The target was the penicillinase repressor, a bacterial DNA-binding protein that controls β-lactamase production. The site considered here spanned a helical surface rich in charged residues and an adjoining pair of strands joined by a short loop.

Target sequence: MTQKKQLDPLSDKQREIMDIVWELGEASVFEVREELLKRRQVARNTVRTMMERLEEKGWLRFRVIGRTHFYAALIPREVNLGRRVMDLVNKICGGSPANLMSALINHGDLSEAEIERIEKLLAEAKRDMERKK

Starting design, a helical minibinder of 94 residues: HPKIEQNKKTIEEFRKAKEALLEAGKGVETLEELEAFLKEADKLTEKMVAAVNKMEDQGLMPELPRELNDLVFRMRKGVRKVAKRVKAREAALQ

Co-folded model of the target and the binder:
């Protein structure tokens, strides 16, 4: 039996929490709140409820030390980004990543630095493909 | 109150243990050494978190368990710095 887990879209606040957990690798509610407090006021119970919901939805898992839950991301940052980009490609670009790239080139104000960075990524991808044969 | 003074002494003992752990972390160079270091850090974390829970259950002076929680946070931040340094060193050697 195989059923793809369908991940609901993250709210802005939920994504902010995921960004913190991805950066820290593993974090308790206290640790996430300390990072959020650098930016804005937030109650401990609010953070706890959001992290419990993210765990319920399959974004986080935890381990227990004493009575404290330490959360880690089940979904790596790069996997989430890739999924969202490919969903956009499929819905708007006819399933063609080349069409997405053409749209960025034609409508994007890409700086020379961004173009150089993209060229490096493509060169790396080509080398990786050659190693796989 | 004797429990309050005992709790303050316990926090100071954990502060010294955190300092000793992070000082030992300066000498960690390999991934195998890192794994052992992380296990020791987890053991200390467990003891500190258990002490936080005990102080919270006592309900005597709420700033003390908050202070110990902050100490846990600062220790884990230092542990992450050790892990980042060692992983970066190993990546550079490849």
């Amino acid at each position: 039996m195989t059923q793809k887990k369908q991940l609901d879209p993250l709210s802005d606040k939920q994504r902010e929490i995921m960004d913190i957990v991805w950066e820290l690798g593993e974090a308790s509610v206290f640790e996430v709140r300390e990072e959020l407090l650098k930016r804005r006021q937030v109650a401990r119970n609010t953070v706890r409820t959001m992290m419990e919901r993210l765990e319920e939805k399959g974004w986080l898992r935890f381990r227990v030390i004493g009575r404290t839950h330490f959360y880690a991301a089940l979904i790596p940052r790069e996997v989430n980004l890739g999924r969202r980009v490919m969903d956009l490609v499929n819905k708007i670009c006819g399933g063609s990543p080349a069409n997405l790239m053409s749209a960025l080139i034609n409508h994007g104000d890409l700086s020379e630095a961004e173009i150089e960075r993209i060229e490096k990524l493509l060169a790396e991808a080509k080398r990786d493909m050659e190693r796989k044969k | 109150h004797p429990k309050i003074e005992q709790n303050k002494k316990t926090i100071e003992e954990f502060r010294k243990a955190k300092e000793a752990l992070l000082e030992a972390g300066k000498g960690v160079e390999t991934l195998e050494e890192l794994e052992a270091f992380l296990k020791e850090a987890d053991k200390l974390t467990e003891k500190m978190v258990a002490a936080v829970n005990k102080m919270e259950d006592q309900g005597l002076m709420p700033e003390l368990p908050r202070e110990l929680n902050d100490l846990v946070f600062r220790m884990r931040k230092g542990v992450r710095k050790v892990a980042k340094r060692v992983k970066a060193r190993e990546a550079a050697l490849q």

On the target, the site comprised E23, L24, F30, E31, E34, E35, K38 and R44 in helices, R63, I65, T68 and F70 in strands, and E26, A27, G66 and R67 in loops. However plausible they look, all structures and binding effects below were computed, not measured. Each step made an edit to the working design, meaning the best variant up to that point. At first this was the starting design, which could not be placed reliably on the target.

## Step 1: M75F

M75F replaced a flexible methionine in binder helix 3 with an aromatic ring. Without a dependable starting pose, the contacts of M75 were unknown. Once the edit was introduced, the predicted interaction with the target persisted essentially unaltered, and the edit was not kept. F75 made no consistent contact with the target, which may be why the ring added nothing.

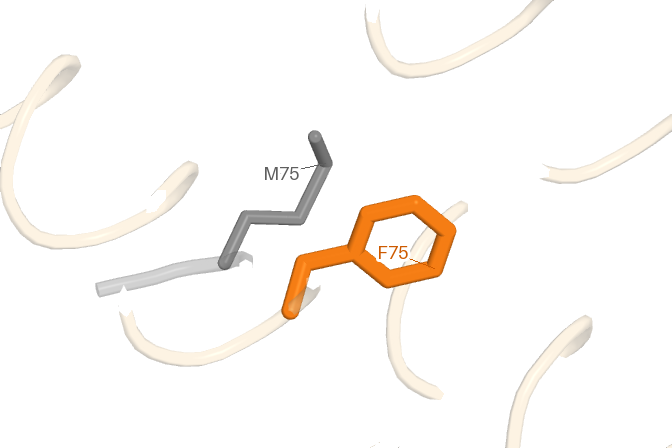
M75F, with the old side chain in gray and the new one in orange; target residues are blue in the close-ups, but none lay near enough to be drawn here. These views use one predicted model apiece and draw its polar contacts as dashes; some don't hold up in repeat predictions, and the text doesn't count them.

## Step 2: R76E

R76E turned a positive charge in binder helix 3 into a negative one, again with no known partners for the old residue. The edit weakened predicted binding to the target and was dropped. The variant had no trustworthy pose either, so no contacts could account for the loss.

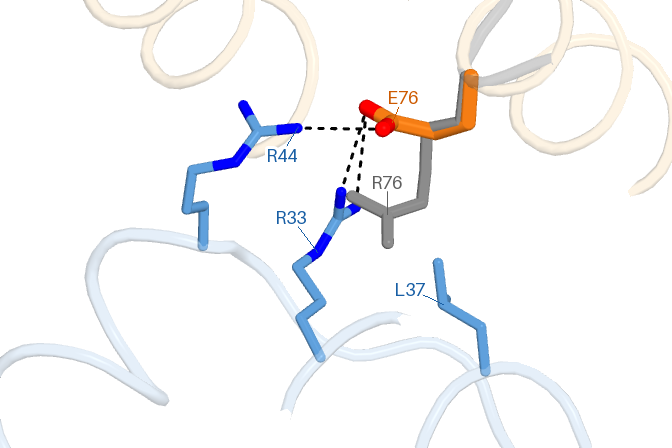
R76E near target R33, L37 and R44, with the old binder overlaid on the new pose.

## Step 3: R76N

R76N exchanged the same arginine for a shorter, neutral amide. As modelled, this was a loss for binding, and R76 stayed. The binder's placement remained uncertain. Since both an acidic and a neutral replacement fared worse, the charge or reach of arginine probably mattered, although these structures could not show how.

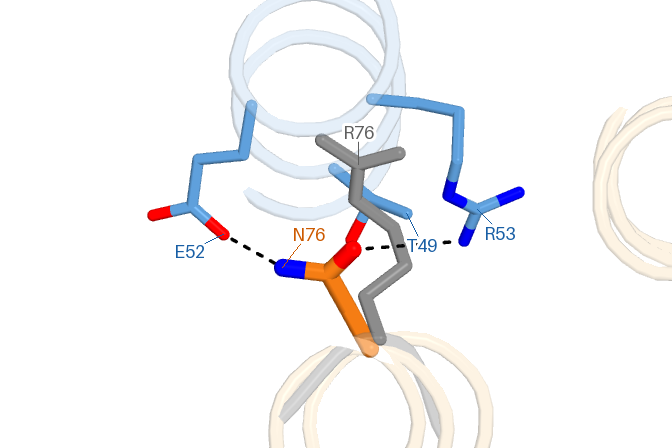
R76N near target T49, E52 and R53, with the old binder overlaid on the new pose.

## Step 4: D42Q

D42Q replaced an aspartate in binder helix 2, whose contacts could not be assigned, with a longer, uncharged side chain. Under this edit, the predicted affinity moved upward, and the variant became the working design. The binder now had a defined position, with Q42 just brushing target R63 and I65. Glutamine may have suited the edge of a hydrophobic residue better than a short acid did, but such light contact explained the gain only in part.

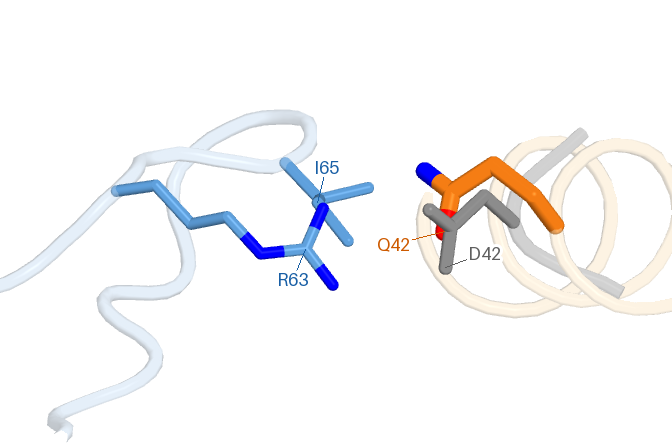
D42Q with target R63 and I65.

## Step 5: R66E

R66E reversed a charge in binder helix 3, where the arginine had only grazed target F30. In this variant, interaction with the target was predicted to be favoured, and the edit joined D42Q in the working design. E66 formed a salt bridge with target R44. The likely reason for the gain was that a positive side chain with little to do had given way to one that complemented a nearby positive charge.

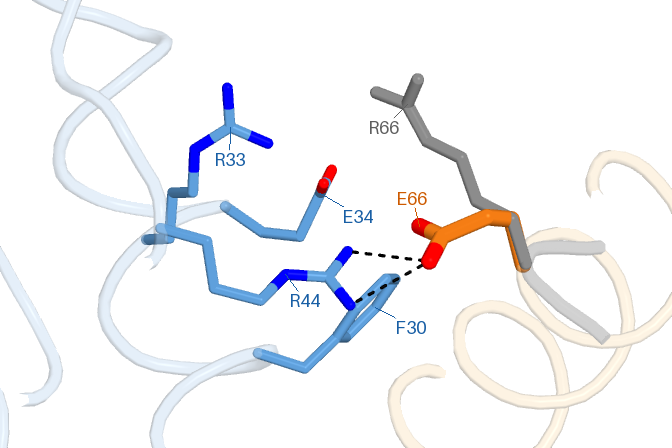
R66E with target F30, R33, E34 and R44.

## Step 6: A50L

A50L enlarged an alanine in binder helix 2 that had no lasting contact with the target. Predicted affinity after the edit was greatly improved, and the working design became D42Q+R66E+A50L.

L50 rested against target I65. Two binder neighbours also gained contacts with target T68, V49 by packing and N53 by a hydrogen bond. Leucine probably reached a hydrophobic surface that alanine was too short to cover, and may have helped seat this whole stretch of helix against the target strands.

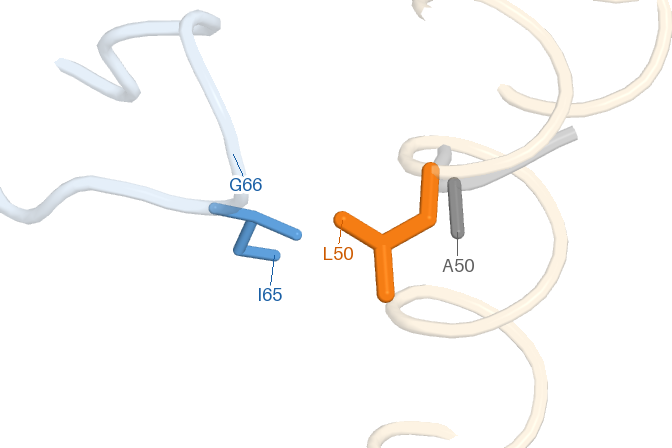
A50L with target I65 and G66.

## Step 7: V49G

V49G removed the side chain of a valine in binder helix 2 that nestled among target I65, T68 and F70. Once it was introduced, the modelled interaction weakened sharply, and the edit was rejected. The binder could no longer be positioned with confidence. Glycine presumably left this largely hydrophobic patch uncovered, and its flexibility may also have destabilised the helix.

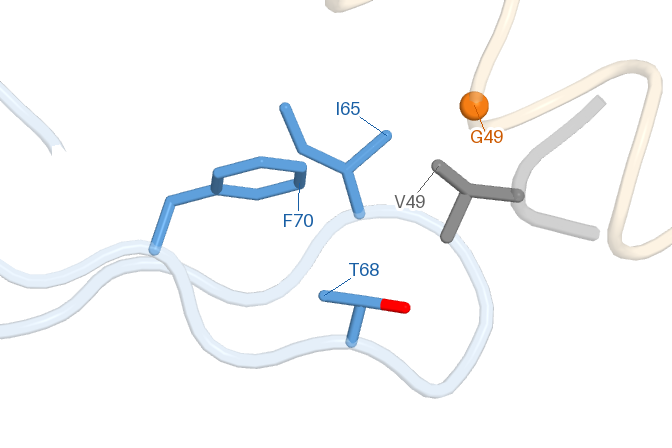
V49G with target I65, T68 and F70.

## Step 8: E46H

E46H put a histidine in binder helix 2 where a glutamate had leaned on target I65. The edit left predicted binding about the same, so E46 was retained. H46 lay against I65 too. This suggested that the contact needed some side-chain surface, which either residue could supply, and depended little on the negative charge.

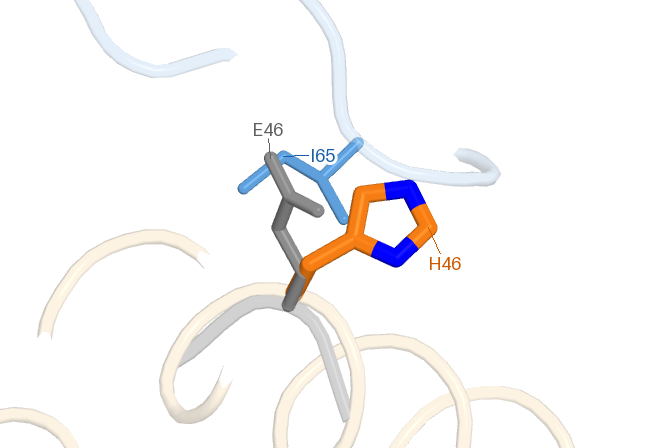
E46H with target I65.

## Step 9: N53D

N53D swapped an amide in binder helix 2 for an acid of nearly the same shape. N53 had packed against target R67, shared hydrogen bonds with it involving the backbone of each residue, and hydrogen-bonded to target T68. By the prediction, the edit was a loss for binding, and it was not carried forward.

D53 kept the R67 contacts and added a salt bridge there, but lost the bond to T68. Elsewhere, binder V49, D70 and F73 came away from target T68, F30 and E35, respectively. Binder F73 picked up target F30, while binder R80 gained a hydrogen bond to the target E26 backbone and a salt bridge with E31. Unlike asparagine, a charged aspartate side chain cannot donate a hydrogen bond, which may have loosened the hold on T68 by more than the new charge pairs could repay.

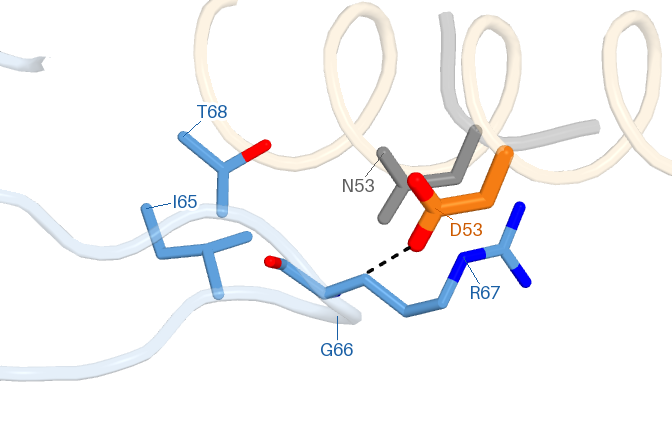
N53D with target I65, G66, R67 and T68.

## Step 10: D57W

D57W placed a bulky aromatic residue in binder helix 2, where the aspartate had formed a salt bridge with target R67. Under this edit, the computed affinity hardly moved, and the working design stayed as it was. W57 found no stable partner. Binder E56 lost its salt bridge to R67, N53 lost the hydrogen bond from its backbone to R67, and L50 lost contact with target I65. The salt bridges were perhaps worth little, as is common for charge pairs exposed to water, but it was unclear why the other losses were tolerated.

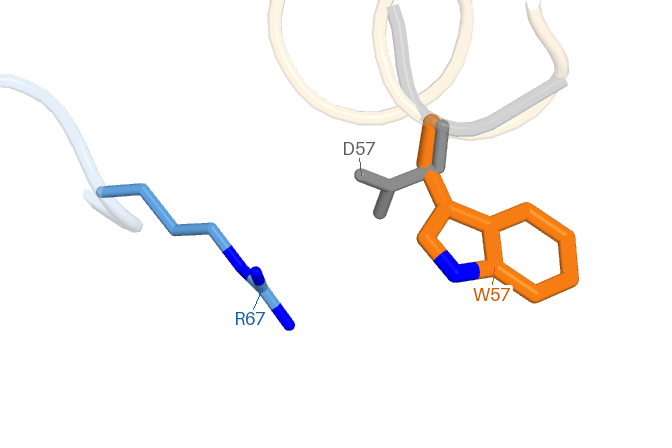
D57W with target R67.

## Step 11: R80Q

R80Q shortened and neutralised a residue in binder helix 3 that lay against target L24. In this variant, the modelled interaction was largely unaffected, and the edit was not adopted. Q80 still touched L24 and added a hydrogen bond to its backbone. Binder F73 and K77 also reached L24, while L50 parted from target I65. The gains and the loss may have balanced, and a positive charge did not seem necessary here.

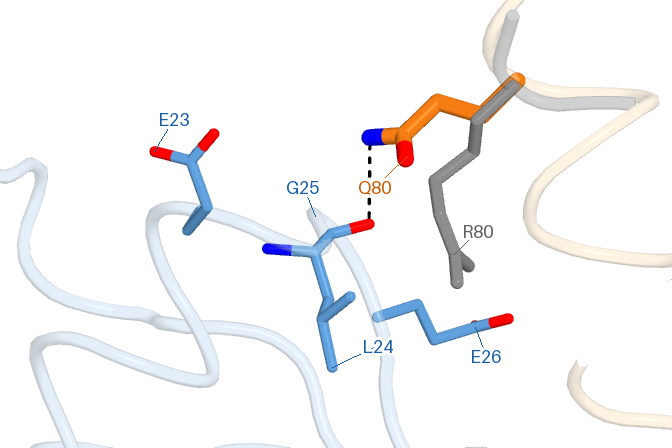
R80Q with target E23, L24, G25 and E26.

## Step 12: K84S

K84S substituted a small polar residue for a lysine in binder helix 3 that had a salt bridge with target E23. Predicted affinity after the edit was essentially unchanged, and K84 was kept. S84 did not engage the target consistently. The salt bridge, at one end of the interface, therefore probably contributed little.

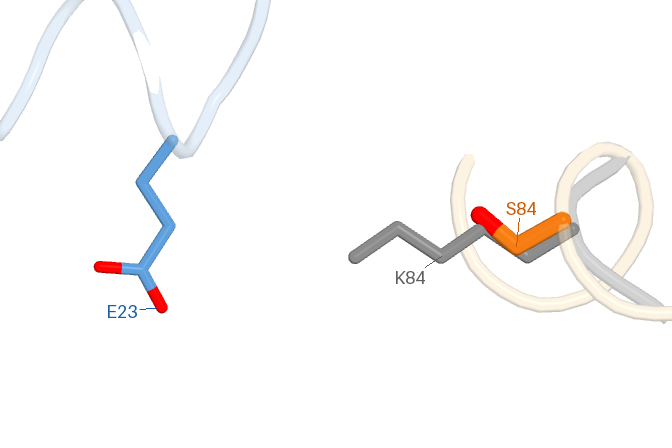
K84S with target E23.

## Step 13: D57A

D57A cut the binder aspartate that paired with target R67 back to a methyl group. Once it was introduced, the predicted interaction persisted at about the same strength, and the edit was set aside. A57 only skimmed R67, and both the binder E56 salt bridge to R67 and the L50 contact with target I65 disappeared. With a very large and a very small replacement giving the same result, position 57 appeared to have little influence.

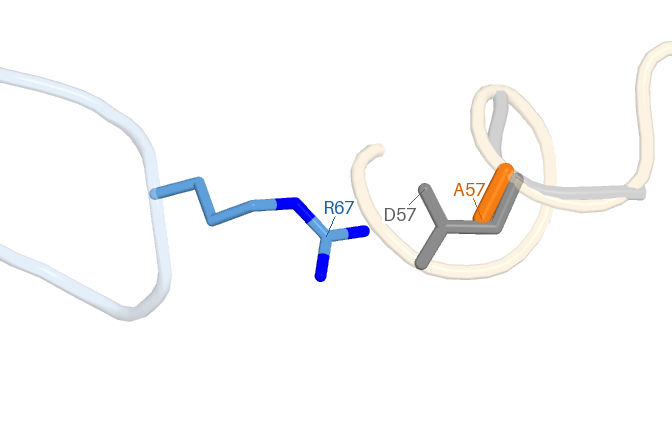
D57A with target R67.

## Step 14: F73N

F73N put a small amide in binder helix 3 in place of a ring that lay across target E31, E34 and E35. The edit greatly weakened predicted binding and was discarded.

N73 touched target F30 instead. Binder K77 gained a salt bridge with target E34, and R80 gained one with target E31 along with a hydrogen bond to the E26 backbone. However, binder V49 and N53 both lost target T68, and binder E66 lost target R44. The ring had probably served as a broad cover for the nonpolar stems of the glutamates, and without it the binder seemed to shift enough to disturb distant contacts. Even an acidic surface can offer packing to an aromatic side chain.

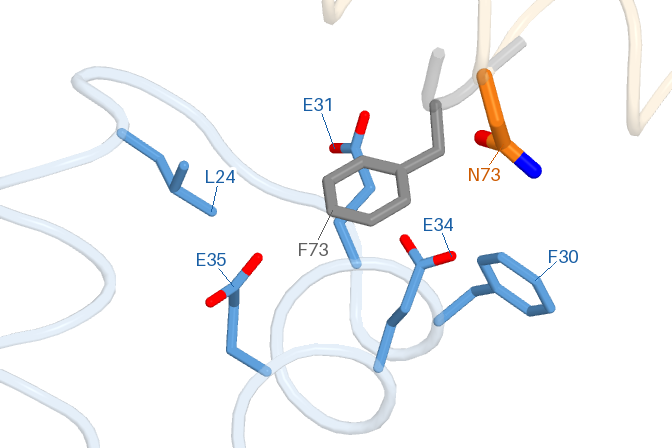
F73N with target L24, F30, E31, E34 and E35.

## Step 15: E66D

E66D shortened by one carbon the acid in binder helix 3 that paired with target R44. As modelled, it made no real difference to binding, and E66 remained. D66 formed the same salt bridge. Together with step 5, this suggested that charge mattered more than length at this position.

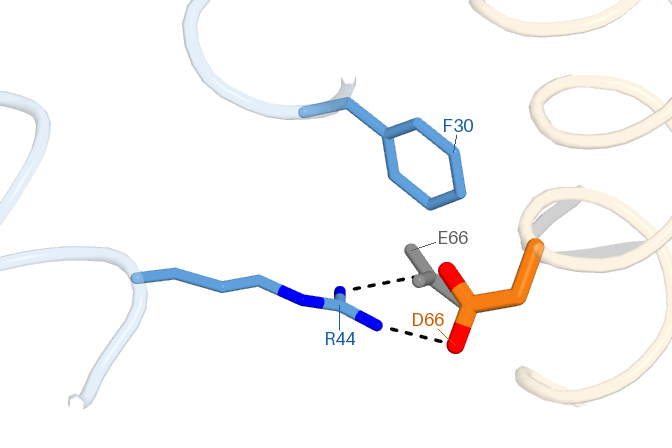
E66D with target F30 and R44.

## Step 16: R76A

R76A truncated the binder arginine edited in steps 2 and 3, whose contacts were now defined. R76 formed salt bridges with target E26 and E31, hydrogen-bonded to the E26 backbone and packed against E31 and F70, despite lying near the positive target R63. Under this edit, the predicted affinity moved steeply downward, and R76 was retained.

The variant had no reliable pose. Arginine likely acted as an anchor by combining reach, positive charge and hydrogen-bond donors. Alanine, glutamate and asparagine all lack that combination, which fitted the predicted loss with each.

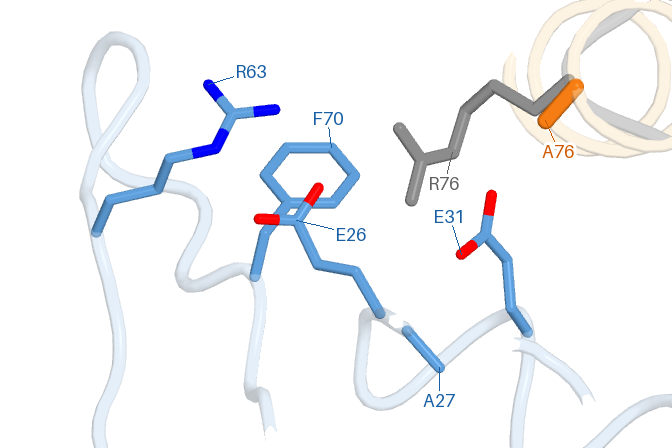
R76A with target E26, A27, E31, R63 and F70, the variant overlaid on the earlier design's pose.

## The best design and what the predictions favoured

The best design was D42Q+R66E+A50L. It was predicted to bind far better than the starting design, with a confidently modelled interface in which binder Q42 hydrogen-bonded to target R63.

Final sequence: HPKIEQNKKTIEEFRKAKEALLEAGKGVETLEELEAFLKEAQKLTEKMVLAVNKMEDQGLMPELPEELNDLVFRMRKGVRKVAKRVKAREAALQ

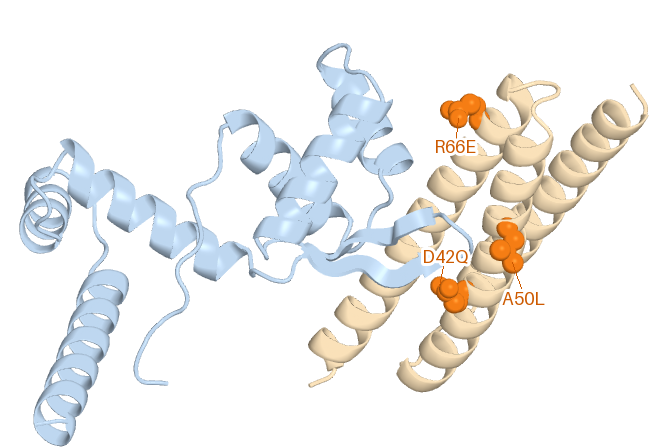
The final complex, with the target in pale blue, the binder in pale orange and the side chains that differ from the start as orange spheres.

Against the target strands, the predictions favoured hydrophobic side chains on binder helix 2: valine at 49 for target I65, T68 and F70, and leucine at 50 beside I65. The direct L50 contact vanished in several variants at no evident cost, so its benefit may have lain partly in seating the helix. Neutral amides did better than aspartate at binder 42, near target R63, and at 53, against target R67 and T68.

On binder helix 3, they favoured arginine at 76 for target E26 and E31, a large nonpolar ring at 73 over target E31, E34 and E35, and either acid at 66 for target R44. Binder positions 46, 57, 80 and 84 tolerated the replacements tried, as did 75 in the starting design. The changes to avoid were stripping the side chain from V49, making F73 small and polar, replacing R76, placing aspartate at 42 or 53, and leaving arginine at 66. In these models, extra salt bridges did not make up for disturbed packing and hydrogen bonding at the main contacts.